A binder for this site on the putative pterin-4-alpha-carbinolamine dehydratase of Brucella melitensis biotype 2 has to satisfy several kinds of chemistry at once. The target presents a largely nonpolar helical face, a strand edge whose backbone needs hydrogen-bond partners, and polar loops rich in histidine.

Target sequence: MARNRLTESEMNEALRALDGWQKVDGREAITRSFKFKDFSTAFGFMAQAALYAEKLDHHPEWFNAYNRVDVTLATHSENGVTELDIKMARKMNAIAG

Starting minibinder, 63 residues: MSEEELFELLLLAIARAMKEMAFKDEETAKEAAKFARRNGYEVEEFKEGGLYWVKFEGRNRSQ

Co-folded model of the target and the binder:
């Protein structure tokens, strides 16, 4: 299955459907910060996202401070954003609810 | 599987490409650091801003 780098138009369209995600300034990547009510909820989110990342063999770059999780998604081998990044972002939004 | 084993497994899945984690609970942070080290991570622990930090410095692939 192709991991083709999205065009600018494709990425802009995908981002319109991805609440809270935005392009990273100066880098071909997308990012969102998630805030949860407590650590247990944040940990549950990260655990579910990590298991999905294993299924895709596609992993986020992320940081966690108690109830906050900062995520950046990019496909390094394509030097850009691909459908795998969009799939991951969509799943993360669904997990976070 | 014990609760401890489950936490360790989930933590390891999360730790891949994770830079830092911060906990309000010191005991949980120490447990996370222990599990990460046991699994080959170099870990720095420190307290800052009322939180207990575990910084993942890299992974030793020891056998």
């Amino acid at each position: 299955m192709a991991r083709n780098r999205l065009t600018e138009s494709e990425m802009n369209e995908a981002l319109r459907a991805l609440d809270g995600w935005q392009k990273v300034d100066g880098r071909e990547a997308i990012t969102r910060s998630f805030k949860f009510k407590d650590f247990s909820t944040a940990f549950g989110f990260m655990a579910q996202a990590a298991l999905y990342a294993e299924k895709l063999d596609h992993h986020p770059e992320w940081f966690n401070a108690y109830n906050r999780v900062d995520v950046t998604l990019a496909t390094h081998s394509e030097n850009g954003v691909t459908e795998l990044d969009i799939k991951m972002a969509r799943k993360m939004n669904a997990i976070a609810g | 599987m014990s609760e401890e084993e489950l936490f360790e497994l989930l933590l390891l899945a999360i730790a891949r490409a994770m830079k830092e984690m911060a906990f309000k609970d010191e005991e949980t942070a120490k447990e996370a650091a222990k599990f990460a080290r046991r699994n080959g991570y170099e870990v720095e622990e420190f307290k800052e801003g009322g939180l207990y930090w575990v910084k993942f410095e890299g992974r030793n692939r020891s056998q």

All structures and binding effects described here are computed, and none has been measured. In the starting model, the binder's first helix lies against target Phe43, Met46 and Ala47, while its first strand pairs with target Asn64 and Tyr66. Each round modifies the template, meaning the best design so far, and is compared with it. Residues belong to the binder unless marked as the target's.

## Round 1: Glu20Leu

Glu20Leu, in the first strand, is strongly disfavored by the calculation. Glu20 rests against target Phe63 and pairs its backbone with target Asn64, whereas the leucine variant cannot be placed reliably. Leucine might seem a good partner for an aromatic ring, but its branched end may crowd the paired strands.

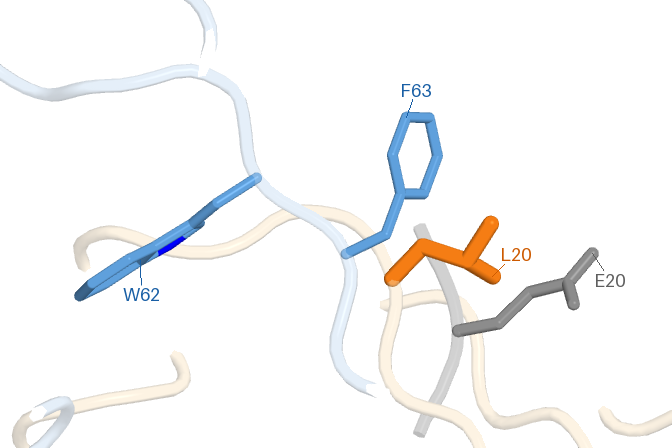
Glu20Leu near target Trp62 and Phe63, with the old side chain in gray, the new one in orange and target residues in blue. Throughout, dashed lines are the polar contacts of just the one model drawn; the description keeps to bonds found in a majority of the models.

## Round 2: Glu20Ala/Ala22Gly/Arg61Phe

Glu20Ala/Ala22Gly/Arg61Phe is expected to help greatly and becomes the template. Ala20 keeps the glutamate's contacts with target Phe63 and Asn64. Gly22 gives up packing against target Ala65 but retains backbone hydrogen bonds to target Asn64 and Tyr66, and binder Leu51 now reaches target Ala65. Loop position 61 makes no lasting contact before or after. Smaller side chains may let the strands sit together more comfortably, although this round alone cannot apportion the gain.

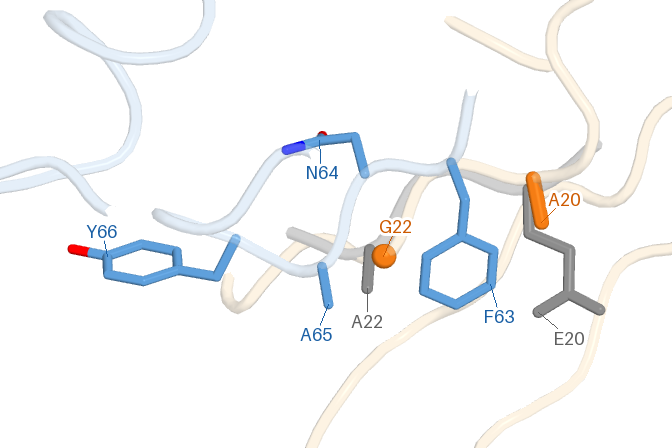
Ala22Gly and Glu20Ala beside target Phe63, Asn64, Ala65 and Tyr66.

## Round 3: Ala13Leu/Trp53Phe/Gln63Asn

Predicted binding is essentially unchanged by Ala13Leu/Trp53Phe/Gln63Asn, so the template stays. In the first helix, Ala13 only grazes target Ala50, while leucine reaches target Leu51 and Glu54. Phe53, in the third strand, covers target Phe63 and Ala65 as tryptophan does, and terminal residue 63 remains unengaged. Binder Leu51 gains target Tyr66, but Ile14 loses its packing against target Trp62, so gains and losses may cancel.

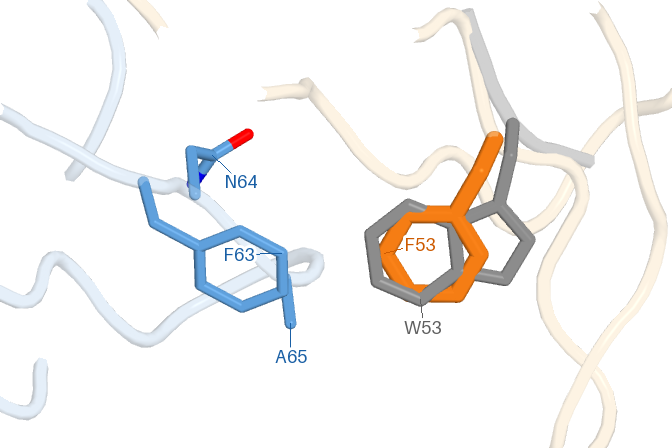
Trp53Phe beside target Phe63, Asn64 and Ala65.

## Round 4: Gly22Asn

Gly22Asn is expected to hurt badly and is dropped. The glycine hydrogen-bonds through its backbone to target Asn64 and Tyr66; with asparagine, no dependable binding arrangement emerges. A plausible reading is that the paired strands leave little room for a side chain here.

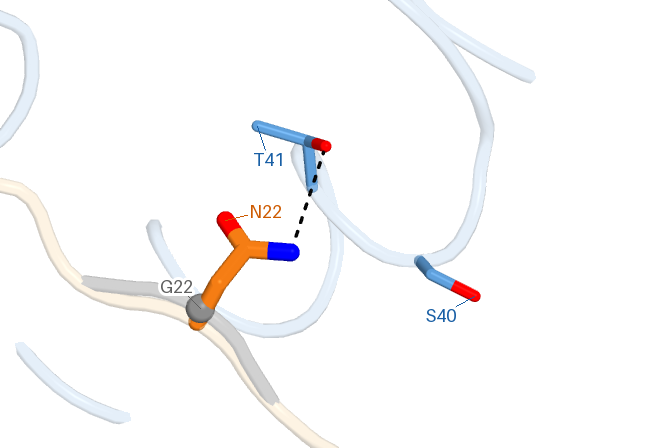
Gly22Asn with target Ser40 and Thr41, the old binder overlaid on the new pose.

## Round 5: Ile14Trp

The calculation strongly disfavors Ile14Trp. From the first helix, Ile14 nestles among target Phe43, Met46, Ala47 and Trp62, and its backbone hydrogen-bonds to the last of these. The variant's placement is uncertain. An indole is probably too large for a nonpolar recess that accommodates isoleucine.

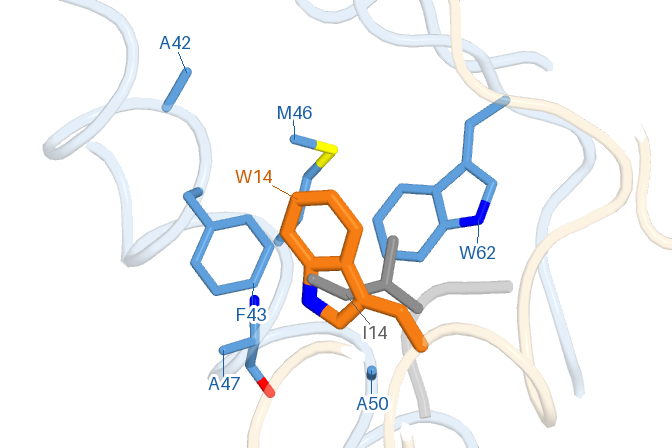
Ile14Trp among target Phe43, Met46, Ala47 and Trp62.

## Round 6: Leu11Val/Lys24Met/Leu51Trp

Leu11Val/Lys24Met/Leu51Trp is heavily disfavored in the calculation. In the template, helical Leu11 brushes target Phe43, loop residue Lys24 lies against target Tyr66, and Leu51 in the third strand meets target Ala65. The variant yields no trustworthy complex. Crowding by tryptophan is one possible cause, but none of these substitutions is tested alone.

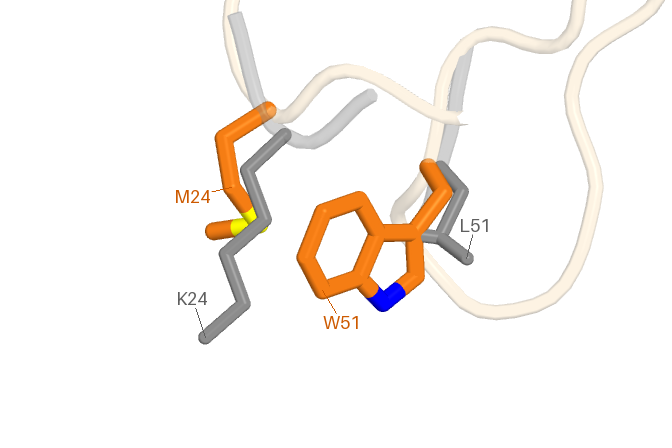
Leu51Trp and Lys24Met, with the old binder overlaid on the new pose and no target residue near enough to draw.

## Round 7: Ala13Trp/Met18Asp/Gly22Ser

Together, Ala13Trp/Met18Asp/Gly22Ser are expected to hurt severely. Met18 normally reaches from its loop to target Trp62, Phe63 and Asn64, but the variant has no well-defined position on the target. Aspartate would bring a charge against aromatic rings, serine would add bulk at the strand pairing, and tryptophan would need room near target Ala50. Any of them could be responsible.

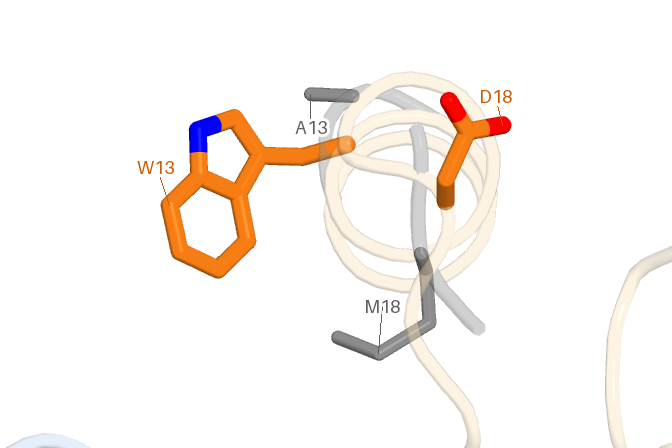
Met18Asp and Ala13Trp, with the old binder overlaid on the new pose and no target residue within drawing range.

## Round 8: Gly22Ala

The reversion Gly22Ala is strongly disfavored by the calculation. Backbone hydrogen bonds to target Asn64 and Tyr66 survive, while binder Leu51 moves from target Ala65 to Tyr66. This isolates one substitution from round 2 and shows that glycine matters to the template's predicted binding. The contact changes are modest for so large a penalty, but a tight fit with no space for a methyl group would also agree with the asparagine and serine variants.

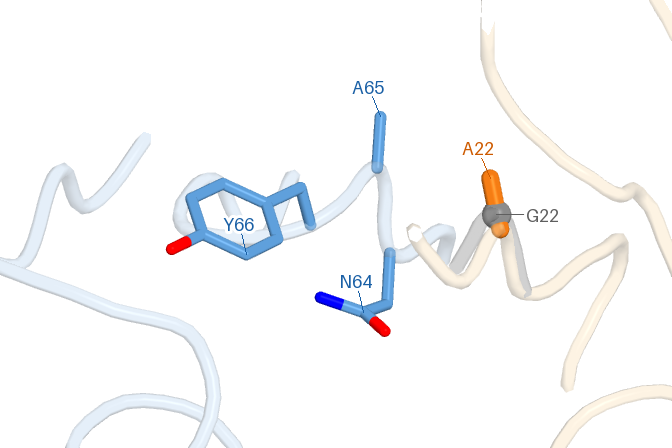
Gly22Ala beside target Asn64, Ala65 and Tyr66.

## Round 9: Trp53Phe

On its own, Trp53Phe is expected to help, and it is carried forward. Phenylalanine preserves the packing against target Phe63 and Ala65, and binder Leu51 adds a contact with target Tyr66. The smaller ring may let the sheet settle better against the target. The same substitution brings no net gain in round 3, which suggests that its companions there offset it.

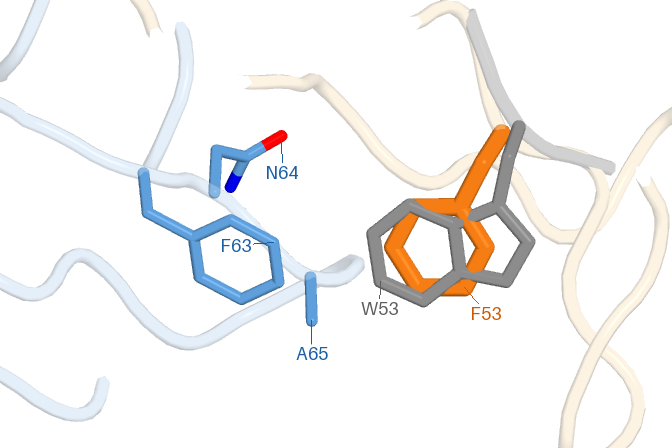
Trp53Phe with target Phe63, Asn64 and Ala65.

## Round 10: Ala13Leu/Ala17Ser/Gln63Asn

The calculation favors Ala13Leu/Ala17Ser/Gln63Asn, which becomes the template. Leu13 again reaches target Leu51 and Glu54. At the end of the first helix, Ser17 replaces alanine's backbone pairing with target Trp62 by side-chain hydrogen bonds to that residue and to the backbone of target Pro60. Previously unengaged, position 63 now touches target His58 and hydrogen-bonds to the backbone of target His59, Ala74, His76 and Ser77. Phe61 gains packing against target His59 as Arg16 loses it.

This design differs from the round 3 variant only by Ala17Ser, so serine makes the difference in this background, perhaps by steadying the binder beside the target's loops.

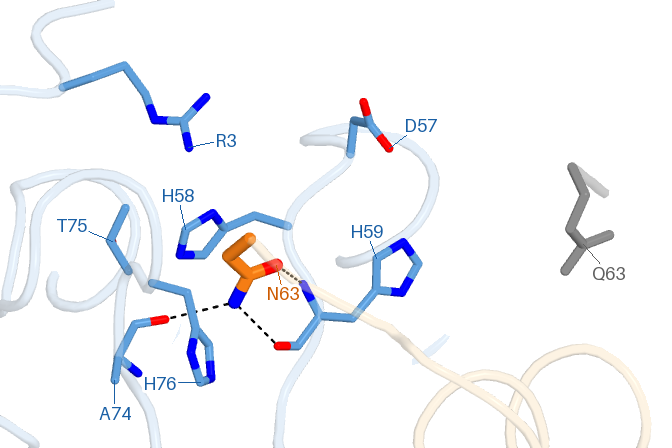
Gln63Asn near target His58, His59, Ala74 and His76, the old binder overlaid on the new pose.

## Round 11: Ser2Thr/Glu3Ala/Leu10Ala

Ser2Thr/Glu3Ala/Leu10Ala is neutral in the calculation and is not kept. Positions 2 and 3, at the amino terminus, make no persistent contact in either form. In the first helix, Ala10 keeps leucine's contact with target Phe43 but loses target Ala47, suggesting that the longer reach contributes little.

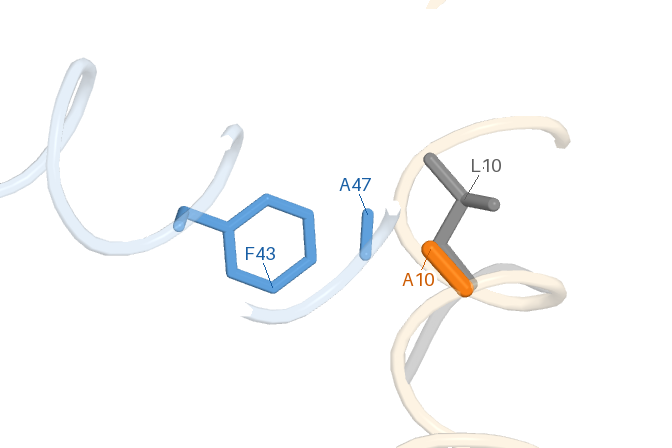
Leu10Ala beside target Phe43 and Ala47.

## Round 12: Ser2Thr/Ser17Gly/Asn60Asp

Ser2Thr/Ser17Gly/Asn60Asp is expected to hurt greatly. Glycine loses the serine's hydrogen bonds to target Pro60 and Trp62, and the binder shifts, with Met1 and Leu6 replacing Phe7 and Leu10 against target Phe43. Loop positions 2 and 60 hold no steady contact before or after. Removing the hydroxyl and loosening the helix end is the likeliest cause, though the new charge at position 60 cannot be excluded.

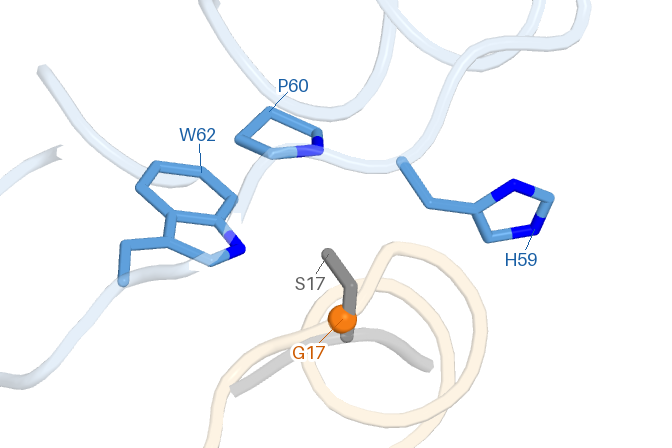
Ser17Gly near target His59, Pro60 and Trp62.

## Round 13: Tyr41Phe

Tyr41Phe makes no appreciable difference to predicted binding, and the template stands. Neither ring engages the target from this loop. Elsewhere, Ser62 gains contacts with target Asp57 and His59 while Met21 loses target Phe43 and Met46, among other shifts with no evident net effect.

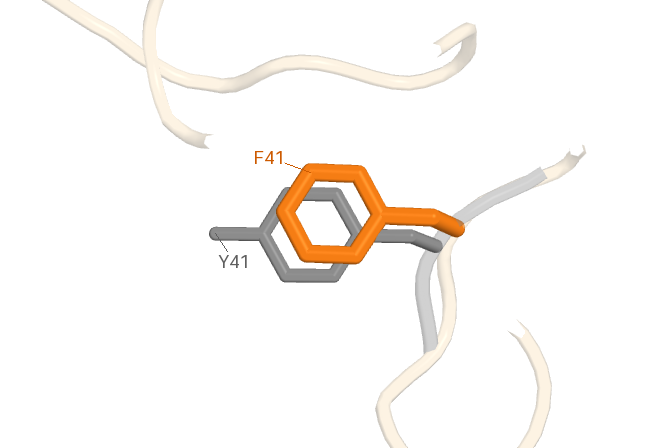
Tyr41Phe, with no target residue close enough to show.

## Round 14: Lys19Pro

Lys19Pro is disfavored by the calculation. In the loop before the first strand, Lys19 forms a backbone hydrogen bond with target Trp62, which proline scarcely contacts. Proline lacks an amide hydrogen and constrains the backbone, which could explain both this loss and the disturbance nearby: Ile14 lets go of target Trp62, and Ser17 of target Pro60.

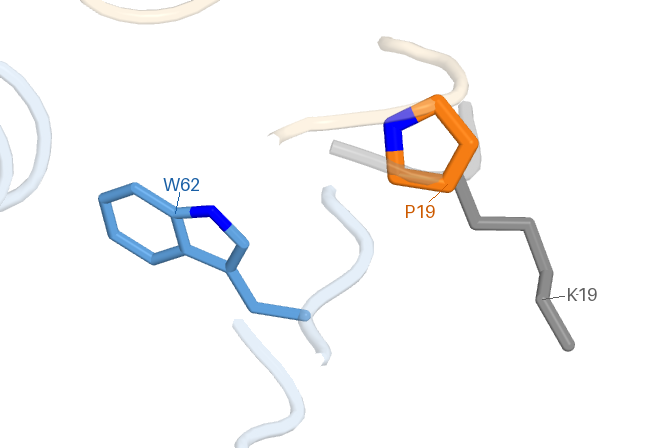
Lys19Pro beside target Trp62.

## Round 15: Phe35Ile

Phe35Ile is expected to help slightly and enters the template. This position in the second helix has no stable target contact with either side chain. At the carboxyl terminus, Ser62 gains hydrogen bonds to target His59, and Asn63 trades its bonds to the backbone of target His59 and Ala74 for one to target His76. Any benefit is presumably indirect, and the contacts do not clearly explain it.

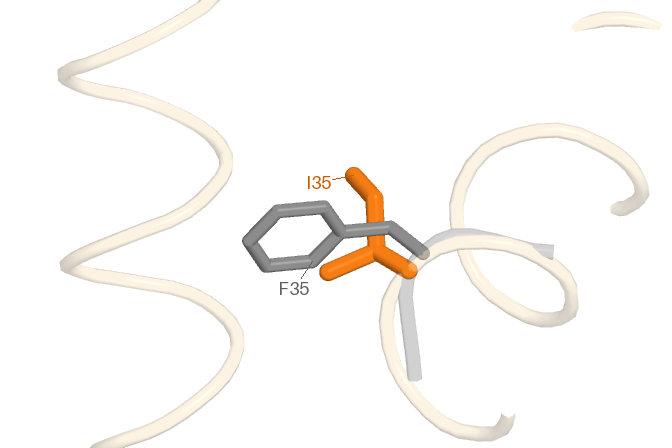
Phe35Ile, with no target residue near enough to appear.

## Round 16: Leu10Ala

Leu10Ala alone is expected neither to help nor to hurt, so leucine remains. As in round 11, alanine holds target Phe43 and gives up target Ala47. The terminal hydrogen bonds also switch back to their pattern before round 15, suggesting that the tail has alternative arrangements of similar value.

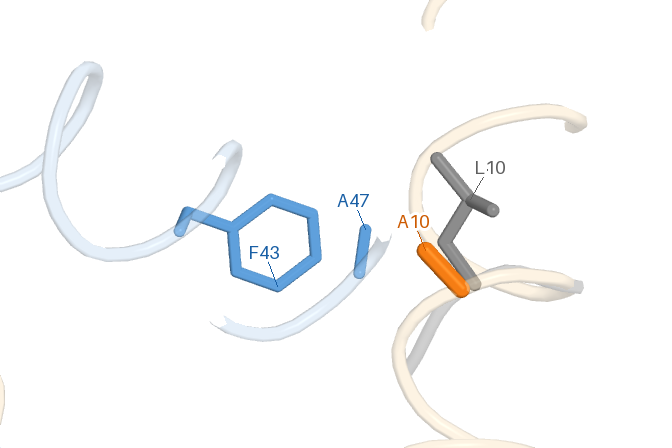
Leu10Ala with target Phe43 and Ala47.

## Round 17: Glu3Ala/Leu10Ala/Gly58Asn

The calculation is indifferent to Glu3Ala/Leu10Ala/Gly58Asn, and the template is retained. Ala10 once more packs only against target Phe43, while helix position 3 and loop position 58 stay unengaged. Phe61 picks up target Glu61 and Asn63 loses some contact with target His76, again consistent with an adaptable tail.

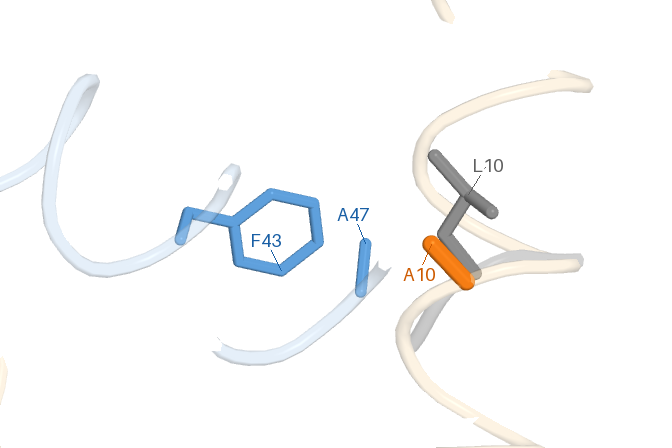
Leu10Ala next to target Phe43 and Ala47.

## Round 18: Leu13Val

With Leu13Val, predicted binding stays about level, and the substitution is not adopted. Valine keeps the contacts with target Leu51 and Glu54 and adds target Ala50, while Ser17 loses its hydrogen bond to target Pro60. This patch appears to accept either branched aliphatic side chain.

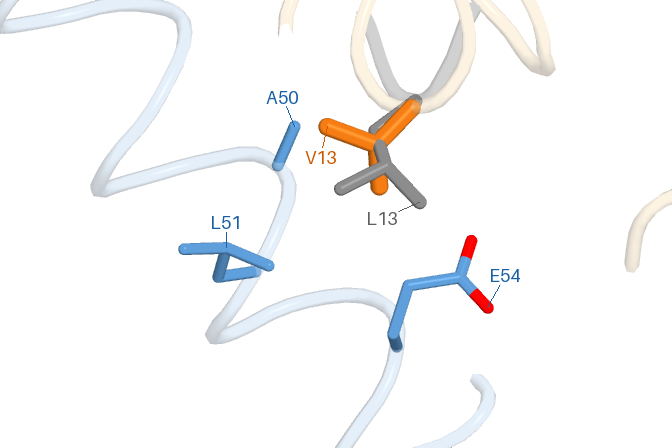
Leu13Val beside target Ala50, Leu51 and Glu54.

## The final design and what the target wants

The best design is the template from round 15, carrying Ala13Leu/Ala17Ser/Glu20Ala/Ala22Gly/Phe35Ile/Trp53Phe/Arg61Phe/Gln63Asn. The calculation favors it by a large margin over the start and models its interface with confidence.

Final sequence: MSEEELFELLLLLIARSMKAMGFKDEETAKEAAKIARRNGYEVEEFKEGGLYFVKFEGRNFSN

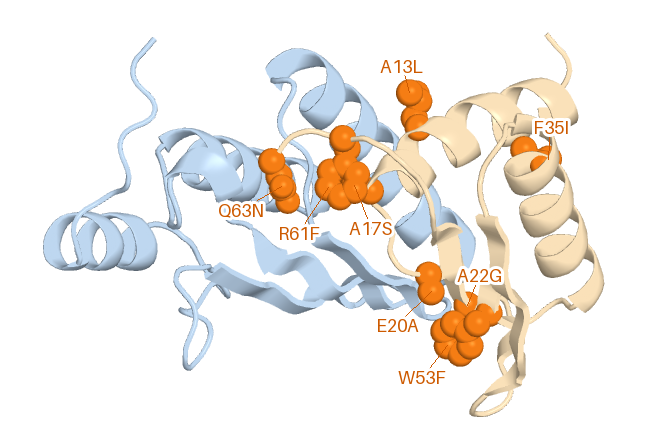
The whole final complex, with the target in pale blue, the binder in pale orange and side chains that differ from the start as orange spheres.

The predictions favor a binder that pairs its backbone with target Trp62, Asn64 and Tyr66 through positions 19, 20 and 22. They prefer glycine at 22, accept alanine at 20, and disfavor proline at 19. Beside this pairing, phenylalanine is preferred to tryptophan at 53, and binder Leu51 covers target Ala65 and Tyr66.

Against the target's nonpolar surface, the favored design uses medium-sized hydrophobic side chains at Ile14, Met18 and Met21, flanked by Phe7 and Phe23. Position 10 tolerates leucine or alanine, and position 13 leucine or valine. On the polar side, the predictions favor serine at 17 for hydrogen bonding to target Pro60 and Trp62. Arg16 keeps a salt bridge to target Glu54 and the tail meets target His59 and His76, although neither contribution is tested separately. The main things the predictions advise against are any side chain at 22, leucine at 20, tryptophan at 14 and, on less direct evidence, glycine at 17 or aspartate at 18.